# Fitting a minibinder to an archaeal Mut7-C RNAse domain protein

This site on an archaeal Mut7-C RNAse domain-containing protein poses a mixed chemical problem. Acidic side chains and exposed backbone groups line one loop, while lysines sit among aromatic and aliphatic residues elsewhere on the surface. A binder has to cover nonpolar atoms while compensating the polar groups it takes away from water.

The target sequence is: MLSCTMRLLCDHMLGSLAKWLRIFGFDTIYPDATTDDDSVLQIALKEKRLLISRDKELIQRAKKAHIHVLEVQTTNLLEQVSKVLATLPIDKQKIFTRCTLCNTPLLSVEKKKIQGHIPEKVFKTRNDFWLCPVCHKYYWMGTHYENMMEKINTYLQSSS

The starting design, an 85-residue minibinder, is: QEPTFANLEELLAYVERLEEREAAKGHRRIAKMASRLINQIQEEIEEQQDPDSPFEYTEADIQAALEEYTRQLRKILRRIRRLAQ

Predicted structure:
């Protein structure tokens, strides 16, 4: 089984995918607009990251440099996520351990210490919360997460 | 002075005009950075409006995304200023 500690790098075209991979606990770099392709390849090589890309030219350059690549040809987010997860298994203990905005490791936070910082309806109905210490964003397993997990499971079952 | 924007749509319009101006000047690398930023902002707007999105977008989340893409624009603007010297 491949390790869920595999470090990832998404190309400039895969921002929504990168956010999902961070939710699943993968250390995932998503380059900002000023990072050129040479820098993307250098980061992938030096940090031994799996490059996830739709860019055929970038993929060819990465392969020549002996960088591991996962090609995602589709623009559909569900299909992209499902393709990655068919290769890289989720570690349930790492879900919600990475910030979707900055990739910083999240802190588990006690429910009683966050009252007033999150919507009251969420506070009353959820018990597990996380905080990015850099972005100050709070996280919880909401209905959007649950709905996407249902779609992923359905998709993977129907393609078998 | 550093530009500010009320929402992602205003930021997008600004970056689109910037890309056009810098491409017309022959600043191909800067125009490419602006084009990438345009695409990233467009993806963010679409995701915030997508009912199938995995994210619940609070007002704070919307503001954080705006601040992040504004920061990237400011990096591009600094490179333009260096090119002018």
């Amino acid at each position: 089984m491949l390790s869920c500690t595999m470090r990832l790098l998404c190309d400039h075209m895969l921002g929504s995918l990168a956010k999902w991979l961070r939710i699943f606990g993968f250390d995932t770099i998503y380059p900002d607009a000023t990072t050129d392709d040479d820098s993307v390849l250098q980061i992938a090589l030096k940090e031994k990251r799996l490059l996830i890309s739709r860019d055929k030219e970038l993929i060819q350059r990465a392969k020549k440099a002996h960088i591991h690549v996962l090609e995602v040809q589709t623009t559909n987010l569900l299909e992209q996520v499902s393709k990655v997860l068919a290769t890289l298994p989720i570690d349930k203990q790492k879900i919600f351990t990475r910030c979707t905005l900055c990739n910083t490791p999240l802190l588990s936070v006690e429910k009683k210490k966050i009252q007033g910082h999150i919507p009251e309806k969420v506070f009353k109905t959820r018990n597990d919360f996380w905080l990015c210490p850099v972005c100050h964003k709070y996280y919880w397993m909401g209905t959007h997460y649950e709905n996407m997990m249902e779609k992923i499971n359905t998709y993977l079952q129907s393609s078998s | 002075q550093e530009p500010t924007f009320a929402n992602l749509e205003e930021l997008l319009a600004y970056v689109e005009r910037l890309e056009e101006r810098e491409a017309a000047k022959g600043h191909r690398r800067i125009a490419k950075m602006a084009s990438r930023l345009i695409n990233q902002i467009q993806e963010e707007i679409e995701e915030q409006q997508d009912p199938d999105s995995p994210f619940e977008y609070t007002e704070a989340d919307i503001q954080a995304a705006l601040e992040e893409y504004t920061r990237q624009l400011r990096k591009i603007l600094r490179r333009i200023r260096r090119l002018a010297q």

All structures and binding outcomes here are computational predictions, with no experimental measurements behind them.

The binder meets the target through its second helix, the loop that follows, and its third helix. Each mutant is made from the best design so far and compared with it.

## The second helix and the loop beyond it

Once Arg29His is in place, the binder is predicted to bind about as before. Arg29, on the second helix, forms a salt bridge with target Asp36, which the shorter, mostly neutral histidine hardly reaches. That charge pair appears dispensable, but the swap offers no gain and is not kept.

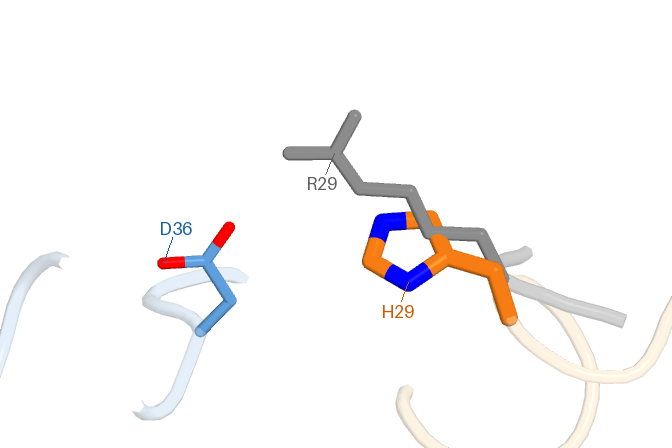
Arg29His is shown beside target Asp36, with the old side chain gray, the new one orange and the target blue. In every panel, a dashed line is a polar contact in that particular model; a bond that most other predictions lack is treated as absent in the text.

As a variant of the best design so far, Pro54Phe is expected to be about equally effective. The binder's loop proline rests against target Trp20 and Met148, and phenylalanine extends that contact to Leu77 and His144. Touching more residues brings no evident benefit, so proline stays.

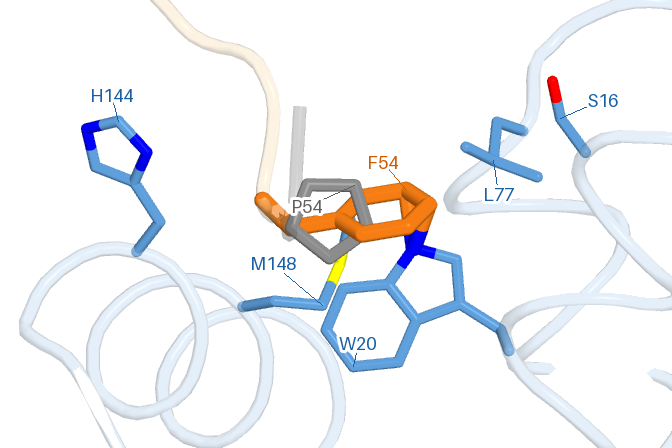
Pro54Phe is shown with target Ser16, Trp20, Leu77, His144 and Met148.

Once Arg36His and Glu47Lys are introduced, predicted binding becomes far weaker. Both sit on the second helix. Arg36 lies against target His12 and Ala33, hydrogen-bonds to the backbone of Ala33 and Thr35, and pairs with Asp37. Binder Glu47 hydrogen-bonds to target Ser16 and pairs with Lys19. The mutant cannot be placed reliably on the target, so its contacts are unknown. Histidine's short reach and a new positive charge near target Lys19 are both plausible causes, and neither swap is kept.

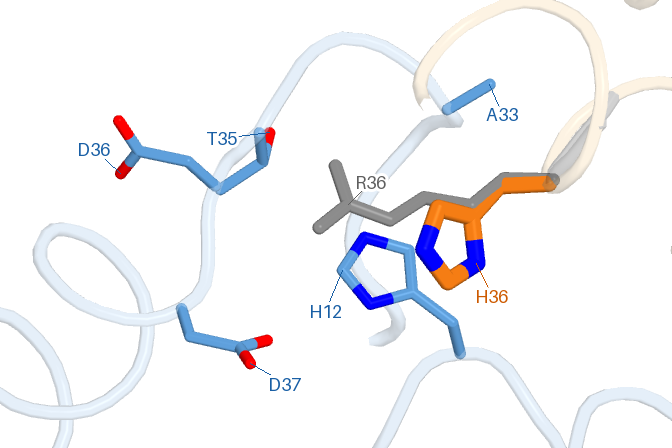
Arg36His, with the mutant laid onto the earlier pose, is shown near target His12, Ala33, Thr35, Asp36 and Asp37.

For Gln40Asn, the predicted effect on binding is neutral. One methylene shorter, this second-helix amide still touches and hydrogen-bonds to target Tyr30, but loses its bond to the backbone of Pro31. That bond seems to contribute little, and Gln40 stays.

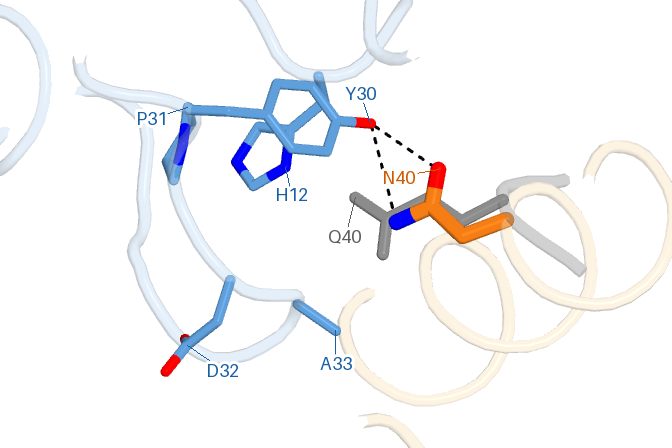
Gln40Asn is shown with target His12, Tyr30, Pro31, Asp32 and Ala33.

Under Arg36Pro and Ile76Phe, the interface is predicted to become far weaker. Proline still touches target His12 and Ala33, but makes none of arginine's polar bonds and may distort the helix. On the binder's third helix, residue 76 only grazes target Thr34 before and after. The binder also shifts, bringing its Glu68 near the like-charged target Asp32. The contacts point toward the loss of arginine without isolating it, and the pair is dropped.

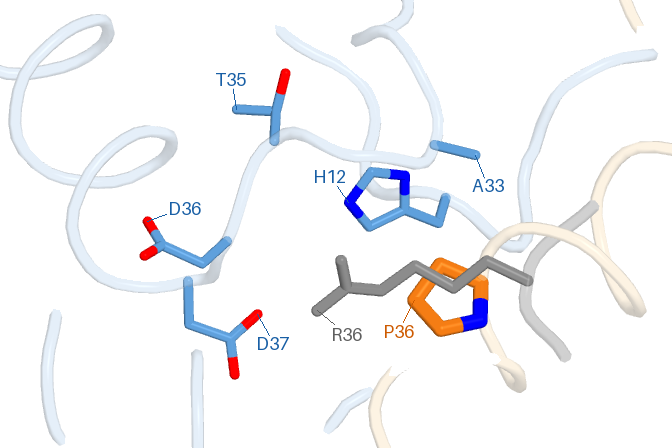
Arg36Pro is shown with target His12, Ala33, Thr35, Asp36 and Asp37.

The binder bearing Arg36Met and Lys75Glu is expected to engage the target far less tightly. Methionine suits a helix and preserves the packing against target His12 and Ala33, but cannot replace arginine's hydrogen bonds or charge. On the third helix, Lys75Glu still touches target Thr34, yet gives up a hydrogen bond to it and a salt bridge to Asp32. Both swaps remove positive charge facing an acidic loop, so either could be responsible. Neither is carried forward.

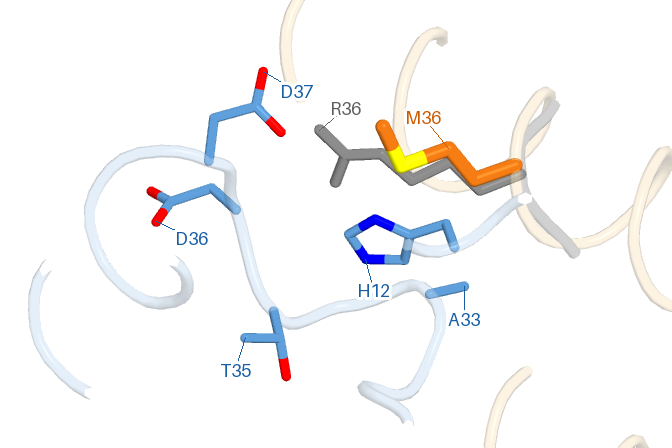
Arg36Met is shown with target His12, Ala33, Thr35, Asp36 and Asp37.

Once Arg29His and Leu37Glu are combined, the binder is predicted to bind more loosely. His29 again loses the salt bridge to target Asp36. Binder Leu37 covers target Ala33 from the second helix, whereas glutamate scarcely meets it. Because Arg29His alone is neutral, Leu37Glu is the likelier cause, perhaps because it trades a nonpolar contact for negative charge beside the acidic loop. The pair is set aside.

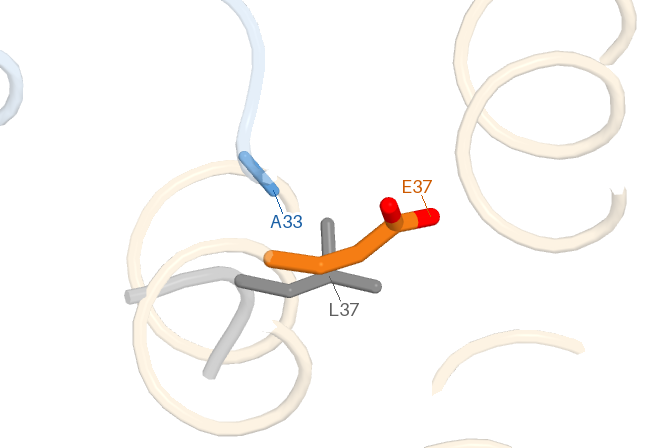
Leu37Glu is shown beside target Ala33.

As a variant of the best design so far, Arg36Met with Pro54Met is a far weaker binder in the prediction. Met36 again keeps arginine's packing without its polar bonds. In the binder's loop, Met54 stays against target Trp20 and exchanges Met148 for Ile23. Arg36Met now appears in two heavy losses with different partners, which casts suspicion on it without clearing Pro54Met. Both are discarded.

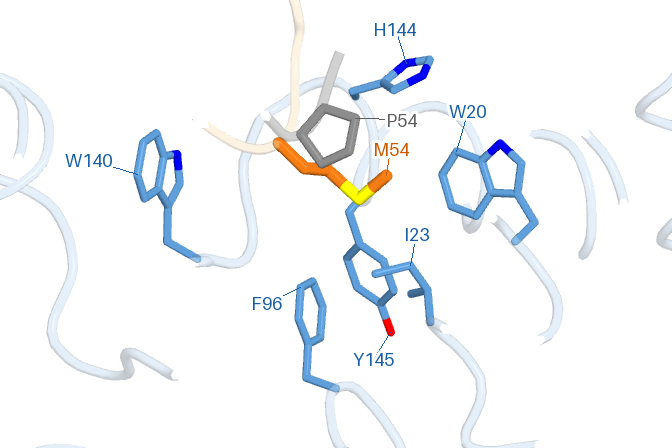
Pro54Met, with the old binder laid onto the new pose, is shown among target Trp20, Ile23, Phe96, Trp140, His144 and Tyr145.

Once Arg36Pro and Gln40His are introduced, modelled binding becomes far weaker. Binder His40 hydrogen-bonds to target His12 instead of Tyr30, keeps the bond to the Pro31 backbone, and lies against His12, Tyr30, Asp32 and Ala33. Proline again lacks the polar bonds of binder Arg36, a loss that could mask any benefit from histidine's broader contact. The starting design remains the best so far.

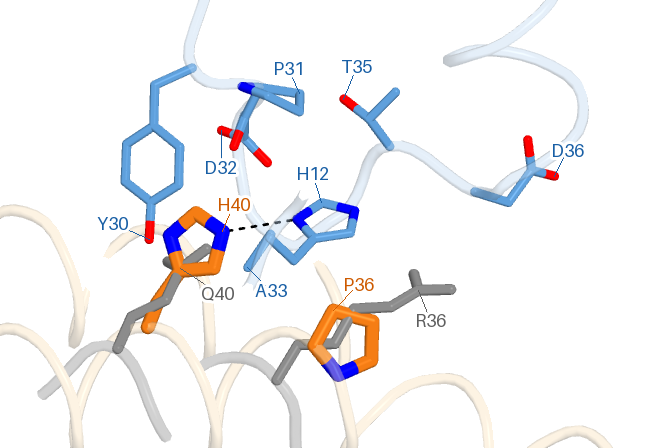
Gln40His and Arg36Pro are shown with target His12, Tyr30, Pro31, Asp32, Ala33, Thr35 and Asp36.

For Phe55His, the computed effect on binding is strongly unfavorable. The binder's loop phenylalanine leans on target Lys19, while histidine finds no lasting partner and the binder takes a different pose. A large, fairly nonpolar ring may help seat this loop in a way that the smaller, more polar imidazole cannot. Phe55 is retained.

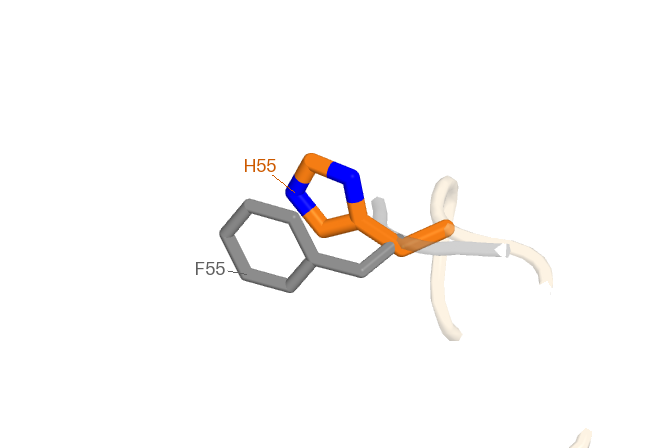
Phe55His is shown with the old binder laid onto the new pose and no target residue close enough to draw.

## Facing the target's acidic loop

Under Gln72His, the interface is expected to become weaker. From the third helix, glutamine rests on target Asp32 and hydrogen-bonds to the backbone of Ala33. Histidine keeps only the packing, and binder Lys75 also loses its hydrogen bond to target Thr34. A rigid ring probably cannot place a donor where the flexible amide does, and Gln72 stays.

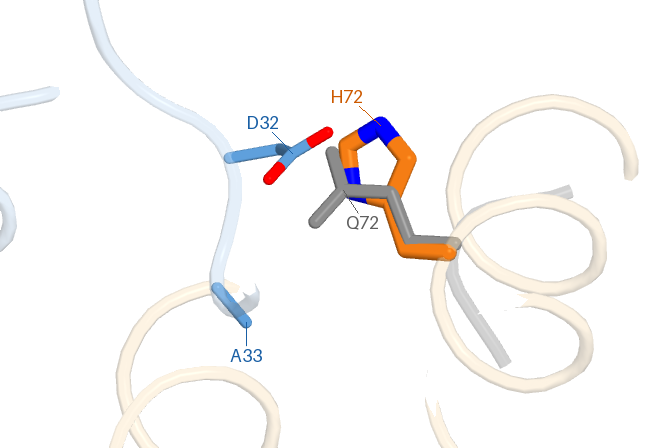
Gln72His is shown with target Asp32 and Ala33.

The binder bearing Arg79Leu is predicted to engage the target about as tightly as the best design so far. This third-helix arginine only brushes target Thr34, and leucine makes no persistent contact. With little to lose at the edge of the interface, the swap is tolerated but not adopted.

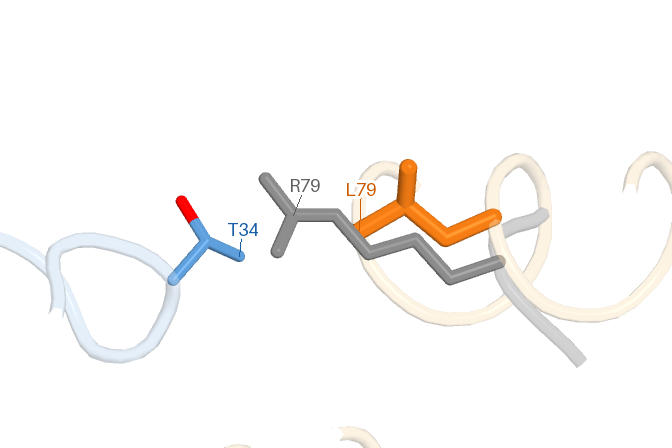
Arg79Leu is shown near target Thr34.

Once Gln40Met is in place, the binder is predicted to bind more tightly. Methionine gives up the hydrogen bonds to target Tyr30 and the Pro31 backbone, but spreads its packing from Tyr30 to Asp32 and Ala33. An interfacial amide must shed water to make its bonds, so a flexible nonpolar chain may be the better bargain. This fits the neutral result for asparagine, which adds no packing, while histidine's wider packing is seen only alongside Arg36Pro. The Gln40Met mutant becomes the best design so far.

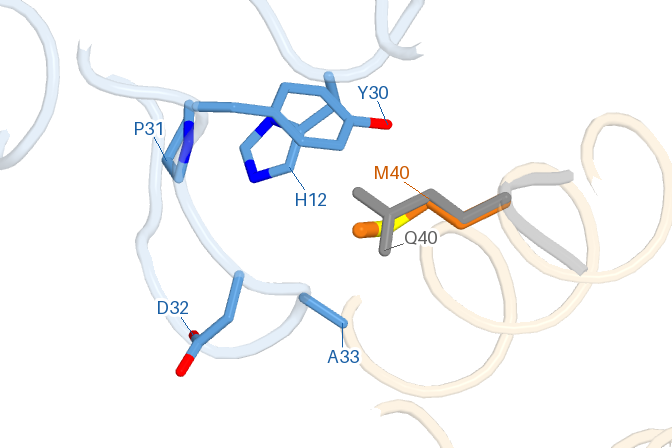
Gln40Met is shown with target His12, Tyr30, Pro31, Asp32 and Ala33.

## The binder's loop and its flanking helices

As a variant of this Met40 design, Asp52Asn is computed to be about equally effective. Neither side chain holds a stable contact with the target from this loop position, which may explain why removing the charge matters little. Asp52 stays.

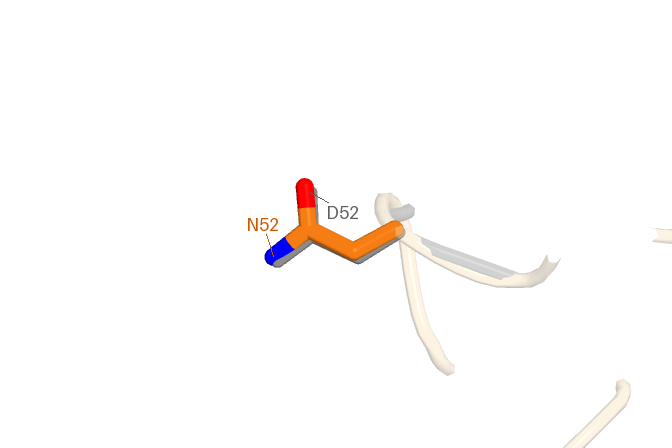
Asp52Asn is shown with no target residue close enough to draw.

Once Asp61Glu and Gln72Tyr are introduced, predicted binding becomes far weaker. On the third helix, Asp61 pairs with target Lys137, while binder Gln72 touches target Asp32 and bonds to the Ala33 backbone. No dependable arrangement emerges for the mutant, so new contacts cannot explain the result. A bulky ring at 72 is suspect given Gln72His, but the longer acid at 61 could also contribute. Neither is kept.

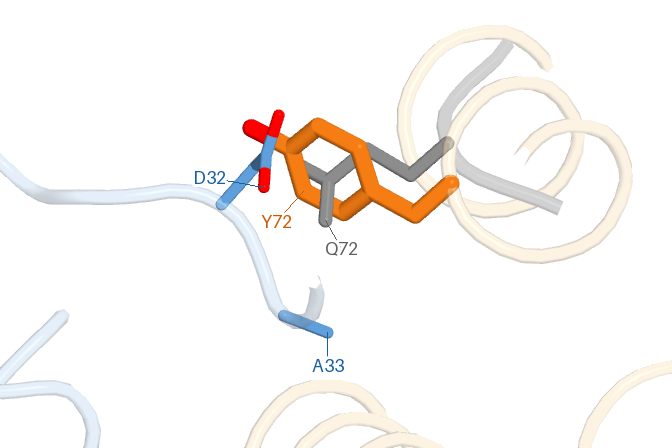
Gln72Tyr is shown with target Asp32 and Ala33.

For Leu37Met with Phe55Tyr, the predicted effect is neutral. Met37 preserves the nonpolar contact with target Ala33. In the Met40 design, Phe55 touches target Lys19 and Trp20; tyrosine moves to Thr100 and Lys137 while keeping a backbone hydrogen bond to His144. Unlike Leu37Glu and Phe55His, these swaps conserve a nonpolar chain and a six-membered ring, which may be why they are tolerated. The pair is not carried forward.

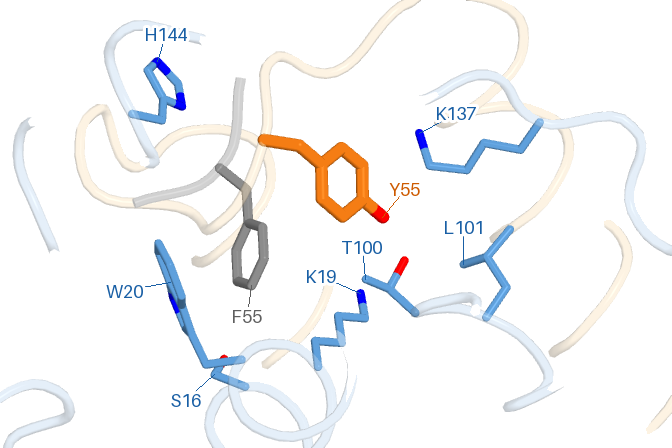
Phe55Tyr is shown with target Ser16, Lys19, Trp20, Thr100, Leu101, Lys137 and His144.

Under Asn39Tyr and Pro54Val, the interface is predicted to become stronger. On the second helix, Asn39 has no regular partner, whereas tyrosine reaches target Met13. In the loop, Pro54 touches target Trp20, Leu77 and Met148, while valine settles against Lys19, Trp20 and Ile23. Binder Met40 gains contact with target His12, and binder Phe55 gives up its contacts with target Lys19, Trp20 and His144. The new aromatic contact, the reseated loop or both may account for the gain. Both swaps are kept.

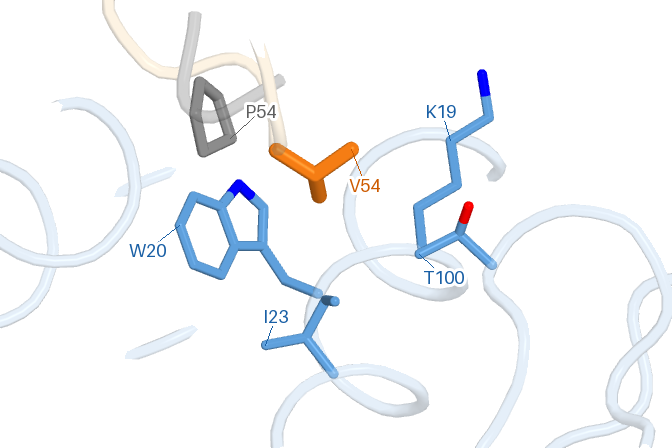
Pro54Val, with the old binder laid onto the new pose, is shown with target Lys19, Trp20, Ile23 and Thr100.

## The interface as a whole

The best design overall carries Asn39Tyr, Gln40Met and Pro54Val. It is predicted to bind far better than the starting design, and its interface is modelled with confidence.

Its sequence is: QEPTFANLEELLAYVERLEEREAAKGHRRIAKMASRLIYMIQEEIEEQQDPDSVFEYTEADIQAALEEYTRQLRKILRRIRRLAQ

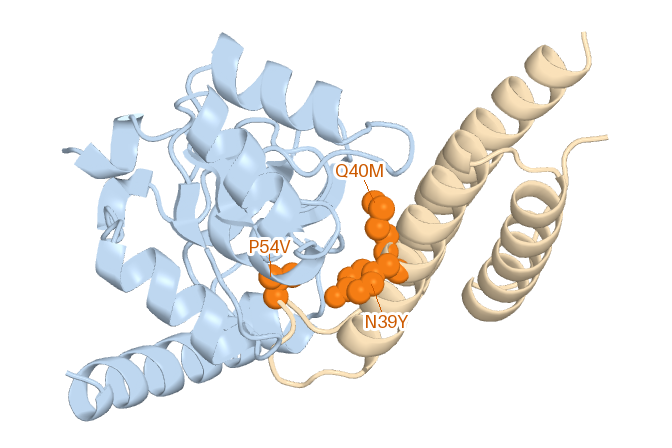
The final complex is shown with the target pale blue, the binder pale orange, and the side chains changed by Asn39Tyr, Gln40Met and Pro54Val as orange spheres.

Against the target's acidic loop, the predictions favor hydrogen-bond donors and positive charge, supplied by binder Arg36, Gln72 and Lys75. Every mutant lacking Arg36 fares far worse, although each carries a second swap. In the final model this arginine keeps its packing and its bond to the target Ala33 backbone but no longer pairs with Asp37, so its value may extend beyond that salt bridge.

Beside these polar contacts, the predictions favor nonpolar packing: leucine or perhaps methionine at binder position 37, methionine at 40, and Tyr39 together with Val54. They also favor a phenylalanine-like ring at binder position 55, which ends up against target Lys137. Binder Glu43, Glu44, Glu47 and Asp61 complement target Ser16, Lys19 and Lys137, though none is tested alone.

The predictions argue against replacing binder Arg36, putting an acid at 37, histidine at 55 or a ring at 72, and, less certainly, reversing the charge at 47 or 75. They favor a binder that keeps its polar hold on the acidic loop while adding well-fitted nonpolar contact nearby.